Student: The target is a cupin domain-containing protein from an Acidimicrobiia bacterium: MPVIRLEEMPEIAQTGPGLDTIIMKKVIGSSKSDPSFTGPDDTSSLSITHVRVWGQLRRTICNESDRVLFIVEGGGVALVGYEPPQGFKSGDFILIPKGTPYECEGDFTYLVINSPAYREGTDFPA

The starting binder is a nanobody, numbered sequentially along its chain: QVQLQESGGGLVQPGGSLRLSCAASGTILSTHSLGWYRQAPGKERELVASIYSDGFEHYAESVEGRFTISRDNVKNTLYLQMNSLKPEDTAMYYCRDFYEGSWGQGTQVTVSS

Structure prediction before any mutation:
Amino acid sequence: MPVIRLEEMPEIAQTGPGLDTIIMKKVIGSSKSDPSFTGPDDTSSLSITHVRVWGQLRRTICNESDRVLFIVEGGGVALVGYEPPQGFKSGDFILIPKGTPYECEGDFTYLVINSPAYREGTDFPA
Amino acid sequence: QVQLQESGGGLVQPGGSLRLSCAASGTILSTHSLGWYRQAPGKERELVASIYSDGFEHYAESVEGRFTISRDNVKNTLYLQMNSLKPEDTAMYYCRDFYEGSWGQGTQVTVSS
């Protein structure tokens, strides 16, 4: 199905009293490597997840995939690798080469594009 | 150098109101996403309200309907109007400019009951 409708994708949420809000919708990816991906287009070459964040993405590292975060709306601050903190806003892109720890915080919505597709168990605390 | 200075905290009875201010220097807030955080003793700092550059506002469930975030671009100041205050709102309140990543020094709000 060449048109994938975001509102039809299942939510994967981390919410609660006193917790940051992270709501993901996995749009493109590989069910073979990521069991939580149930979307209609199944590929290993890239993955795309729509993510709503209210609060913090805690520091993480992936050694298998390069990542690009495209900021759909809102803003926040990113710490990528050992670079100084950088603010971001709607329309910005954040490049995170594989093996680069990163974290973000704010009130924002983004697409995370991984190449190759995200594989479960490859994000580690850093 | 970016500086944020919170003010307007104090001691208030339950059901009362306070208006917090965050004056900025070294940056212009008008196109930034901004937020108010709070930290109660023994707890992690939490985001309680935010405002996008285009004026959309978002609130923690615990404060929705009672708190209002706003911005005065002429005064380069972020506000938090807090109504119907509860003892659970007692905390140090901090403003943050998400684009610059800056924090203020904090202002104490104490709701005594």

Where do they meet?

Tutor: Mostly on the target's strands. Every structure and binding effect here is computed, not measured. The binder's Ser50, Tyr52 and His58, in CDR2, hydrogen-bond to target Asp107, while its Tyr37 and Arg96 engage target Glu105. In CDR3, Phe98 lies over target Gly75, Gly76 and Gly106. From the framework, Leu47 rests against target Trp54, and Glu44 forms a salt bridge with target Arg58.

Student: What do Tyr52→Leu and His58→Arg do to the binder?

Tutor: This variant is predicted to bind far better and becomes the parent. Arg58 replaces a hydrogen bond to target Asp107 with a salt bridge and lies against target Trp54, which may outweigh the nearby positive charge of target Arg52. Leu52 still touches target Gly74 and Asp107 but gives up tyrosine's hydrogen bond and its contact with Glu73. Neither substitution can be credited alone.

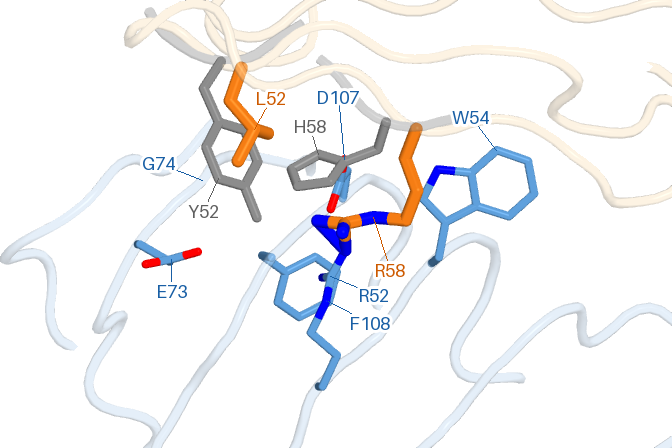
Tyr52→Leu and His58→Arg near target Arg52, Trp54, Gly74 and Asp107, with old side chains gray, new ones orange and target residues blue. Dashes in these pictures mark polar contacts in a single prediction; the text counts only contacts that most of the models share.

Student: And Leu52→Val with Arg58→Lys?

Tutor: Computed binding goes down. Valine keeps contact with target Asp107 but loses Gly74, and lysine touches target Trp54 without forming the salt bridge. Binder Ser33 and Tyr99 gain contacts, apparently not enough to compensate.

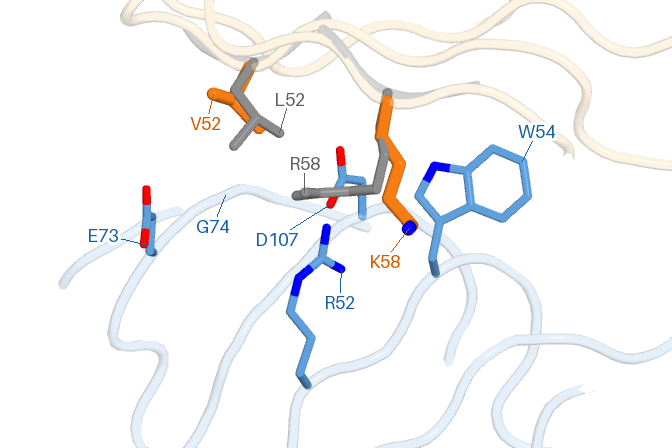
Leu52→Val and Arg58→Lys beside target Trp54, Gly74 and Asp107.

Student: How about Ser50→Tyr and Arg58→His?

Tutor: They are predicted to impair binding severely, and no reliable pose emerges. In the parent, little Ser50 hydrogen-bonds to target Trp54 and Asp107, so a tyrosine ring may not fit. Histidine would probably also forfeit arginine's salt bridge.

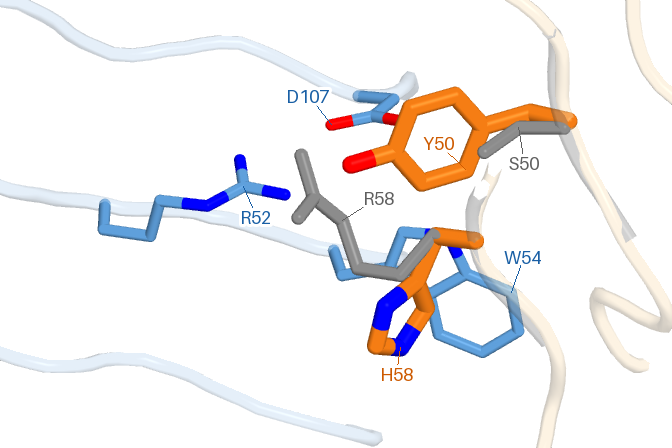
Ser50→Tyr and Arg58→His laid onto the parent's pose, near target Arg52, Trp54 and Asp107.

Student: What happens with Ser50→Ile and Arg96→Val?

Tutor: The variant is predicted to bind much worse. Its placement is uncertain, but neither hydrophobic side chain could replace serine's hydrogen bonds or the salt bridge from Arg96 to target Glu105.

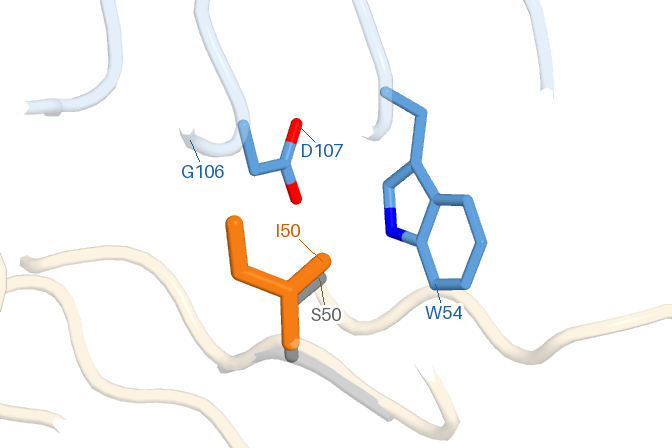
Ser50→Ile overlaid on the parent's pose, with target Trp54, Gly106 and Asp107.

Student: What about Leu52→Tyr with Arg96→Pro?

Tutor: This pair is predicted to impair binding. The nanobody sits differently, with Tyr52 against target Gln56 and Arg58 instead of Gly74 and Asp107. Pro96 touches target Val77 and cannot pair with Glu105. Since Tyr52 suits the starting pose, proline is the likelier cause of the shift.

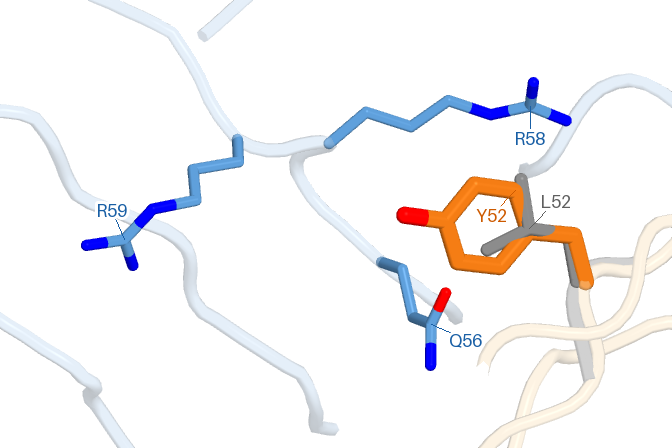
Leu52→Tyr near target Gln56, Arg58 and Arg59, with the parent laid onto the new pose.

Student: How do Ser33→Asn and Tyr99→Asp fare?

Tutor: Computed binding goes up, and both are carried forward. In the parent's CDR1, Ser33 only grazes target Gly74 and Gly75. The longer asparagine settles against both and hydrogen-bonds to the Gly74 backbone, a natural way to grip a residue with no side chain. In CDR3, Asp99 touches target Lys89 as tyrosine does, and their opposite charges may help. The two contributions cannot be separated.

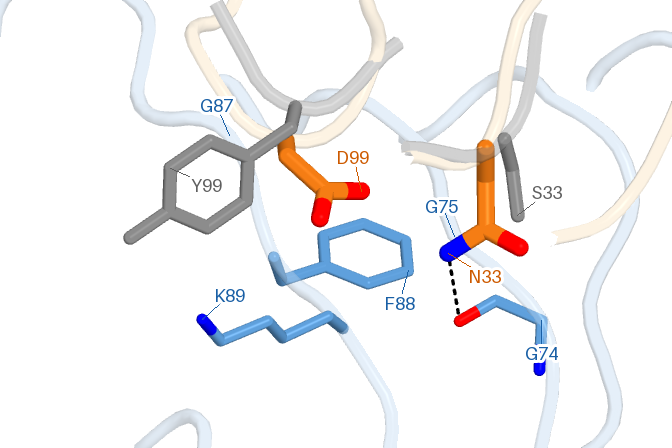
Ser33→Asn and Tyr99→Asp with target Gly74, Gly75 and Lys89.

Student: And Leu52→Asn with Arg58→Glu?

Tutor: Computed binding drops steeply, leaving no trustworthy pose. Glutamate would put a negative charge beside target Asp107, plausibly turning attraction into repulsion, while asparagine removes leucine's nonpolar surface near target Gly74.

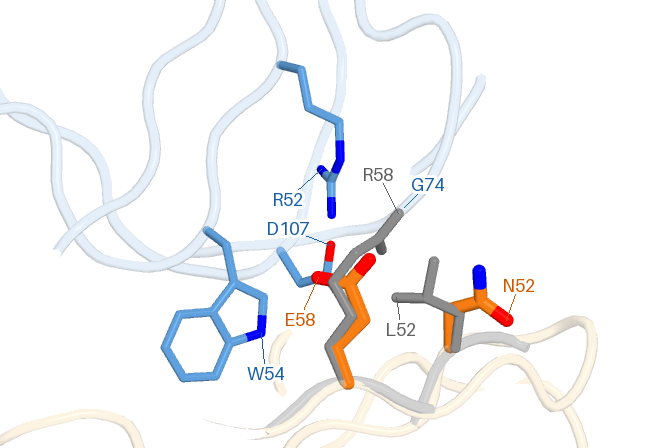
Leu52→Asn and Arg58→Glu placed on the parent's pose, near target Trp54, Gly74 and Asp107.

Student: What do Leu52→Phe and Arg58→Tyr give?

Tutor: A variant predicted to bind far worse. The pose changes, taking Phe52 to target Val77, Gln86 and Gly87, and Tyr58 to target Gly75 and Gly76. Tyrosine hydrogen-bonds to the backbone of target Asp107, but these new contacts seem a poor trade for the salt bridge and the original fit.

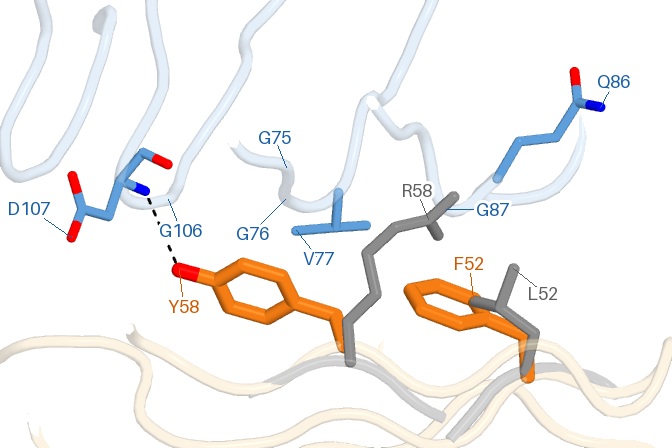
Leu52→Phe and Arg58→Tyr near target Gly75, Val77, Gln86 and Asp107, with the parent laid onto the new pose.

Student: How about Leu52→Gly and Arg96→Asn?

Tutor: Together they are predicted to impair binding greatly. Gly52 makes no lasting contact, and Asn96 merely brushes target Val77. Target Glu105 loses both its salt bridge and its hydrogen bond from binder Tyr37, which probably outweighs a new hydrogen bond from the backbone of binder Leu47 to target Trp54.

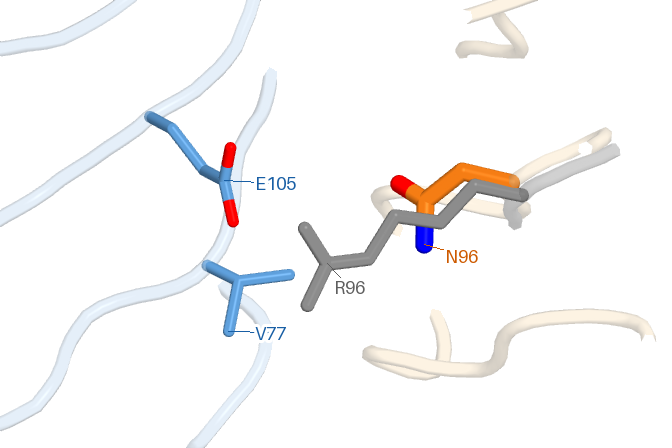
Arg96→Asn beside target Val77 and Glu105.

Student: What does Gly101→Ala do?

Tutor: It is predicted to improve binding, and this variant becomes the parent. The CDR3 glycine hardly reaches target Val77 and Gly87, whereas alanine nestles against Val77 and Pro85. As the only substitution it earns the credit, probably because its methyl group fills a small space beside those nonpolar side chains.

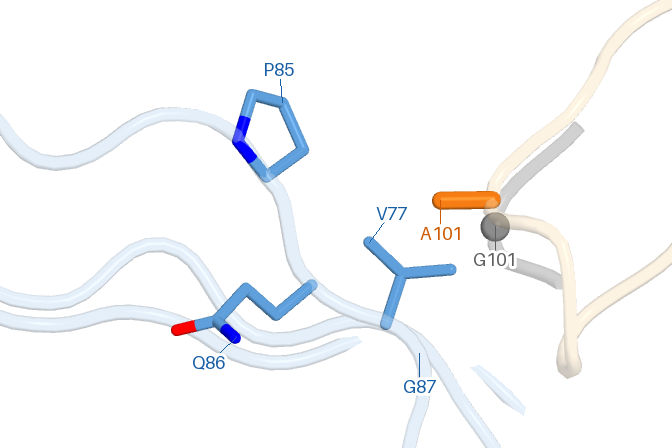
Gly101→Ala with target Val77, Pro85, Gln86 and Gly87.

Student: And Arg58→Tyr with Phe98→Gln?

Tutor: Computed binding goes down sharply. There is no dependable pose to inspect, but the pair removes both the charge facing target Asp107 and the ring covering target Gly75, Gly76 and Gly106. Either loss could matter.

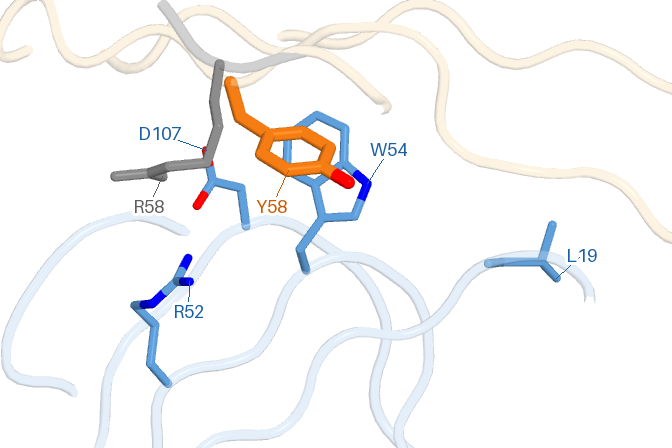
Arg58→Tyr overlaid on the parent's pose, near target Arg52, Trp54 and Asp107.

Student: What about Ser50→Asn and Phe98→Asp?

Tutor: That variant is predicted to bind much worse and cannot be placed with confidence. Asparagine may crowd serine's spot by target Trp54 and Asp107. Aspartate would replace the ring over the glycines with a negative charge near target Glu105 and Asp107.

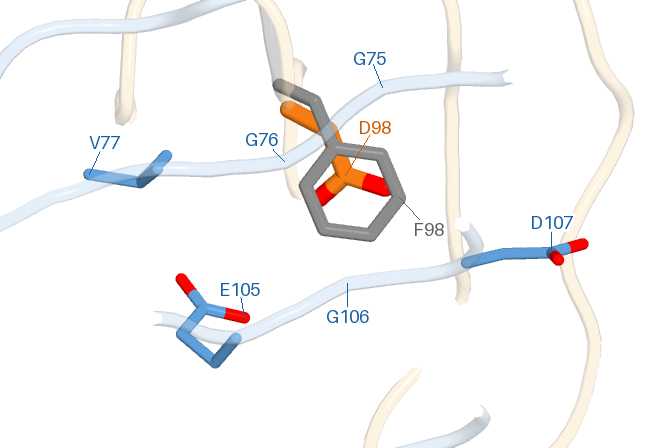
Phe98→Asp laid onto the parent's pose, with target Gly75, Gly76, Glu105, Gly106 and Asp107.

Student: How do Arg58→Tyr and Tyr59→Trp turn out?

Tutor: They are predicted to impair binding heavily. In an altered pose, Tyr58 leaves target Trp54 for the glycine patch and bonds to the backbone of Asp107, with no salt bridge. Binder Tyr59 only skims target Trp54 in the parent, and the larger tryptophan finds no consistent contact.

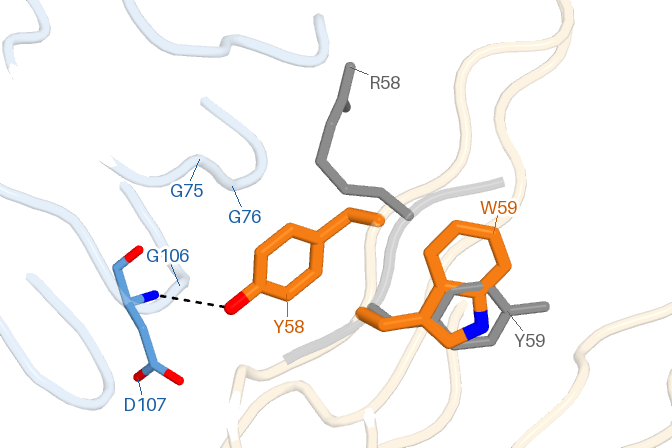
Arg58→Tyr and Tyr59→Trp with target Gly75, Gly76, Gly106 and Asp107, the parent laid onto the new pose.

Student: What comes of Asn33→His with Phe98→Ser?

Tutor: Computed binding falls a long way, and the pose is unresolved. Histidine may not reproduce asparagine's hydrogen bond to target Gly74, and serine is probably too small to cover the glycine patch.

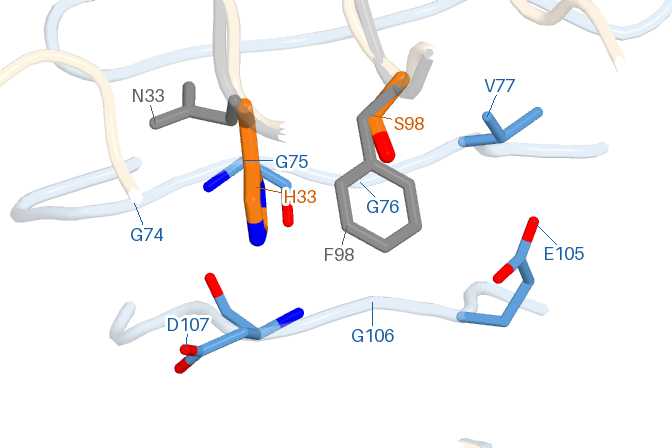
Asn33→His and Phe98→Ser placed on the parent's pose, near target Gly74, Gly75, Gly76 and Gly106.

Student: And Leu52→Tyr with Asp99→Glu?

Tutor: This one is predicted to bind far worse, with no convincing pose. In the parent, Leu52 lies against target Gly74 and Asp107, while Asp99 scarcely meets target Gly87 and Lys89. Tyr52 fits in the starting design, so the contacts do not explain so large a loss.

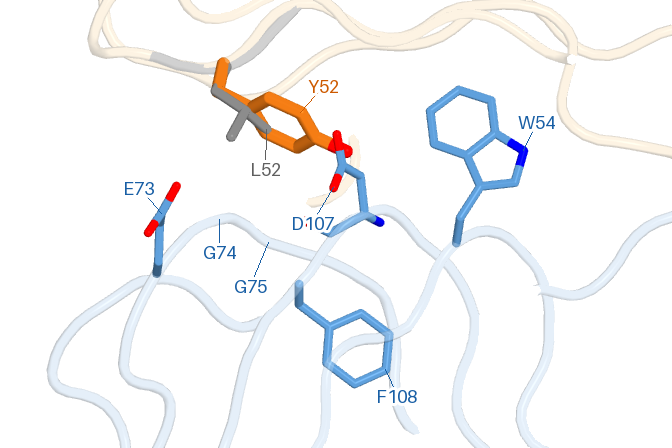
Leu52→Tyr overlaid on the parent's pose, with target Glu73, Gly74 and Asp107.

Student: What does Arg58→Ser do by itself?

Tutor: It is predicted to impair binding severely. Serine still touches target Trp54, but the salt bridge to Asp107 disappears, as does the hydrogen bond from binder Tyr37 to target Glu105. This isolates the value of binder Arg58, which likely lies in its reach and charge together.

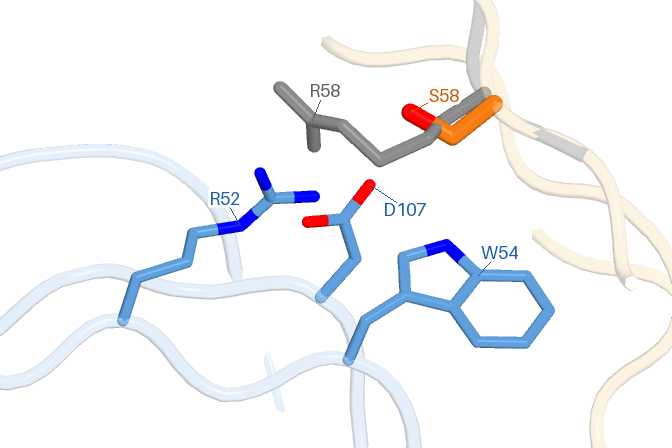
Arg58→Ser beside target Arg52, Trp54 and Asp107.

Student: And Phe98→Arg?

Tutor: Computed binding goes far down, and no pose is reliable. Glycines leave the target's backbone exposed, so a flat ring can lie close against it. A flexible, charged arginine presumably cannot match that fit.

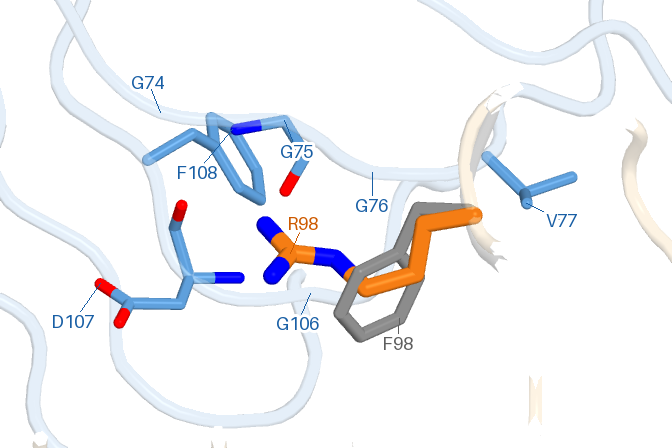
Phe98→Arg laid onto the parent's pose, near target Gly75, Gly76 and Gly106.

Student: Which design comes out best overall?

Tutor: The one with Ser33→Asn, Tyr52→Leu, His58→Arg, Tyr99→Asp and Gly101→Ala. It is predicted to bind far better than the start, with a confidently modelled interface. Its sequence is: QVQLQESGGGLVQPGGSLRLSCAASGTILSTHNLGWYRQAPGKERELVASILSDGFERYAESVEGRFTISRDNVKNTLYLQMNSLKPEDTAMYYCRDFDEASWGQGTQVTVSS

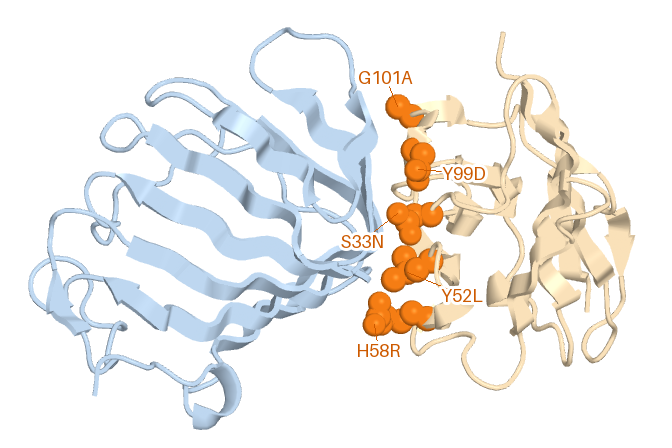
The whole final complex, with the target pale blue, the binder pale orange and side chains that differ from the start as orange spheres.

Student: So what does this target want from a binder?

Tutor: The predictions favor arginine at binder position 58, reaching target Asp107 alongside Trp54, a phenylalanine ring at 98 over the glycine patch, and a small nonpolar alanine at 101 against target Val77 and Pro85. Single substitutions support each of these.

On the weaker evidence of paired substitutions, they also favor binder Arg96 opposite target Glu105, a small hydrogen-bonding serine at 50, a medium-sized nonpolar leucine at 52, and asparagine at 33 to reach the backbone of target Gly74. Binder Asp99 is carried along, but its own role is unclear. The predictions argue against removing either arginine's salt bridge, adding bulk at 50, or trading the ring at 98 for a polar or charged side chain.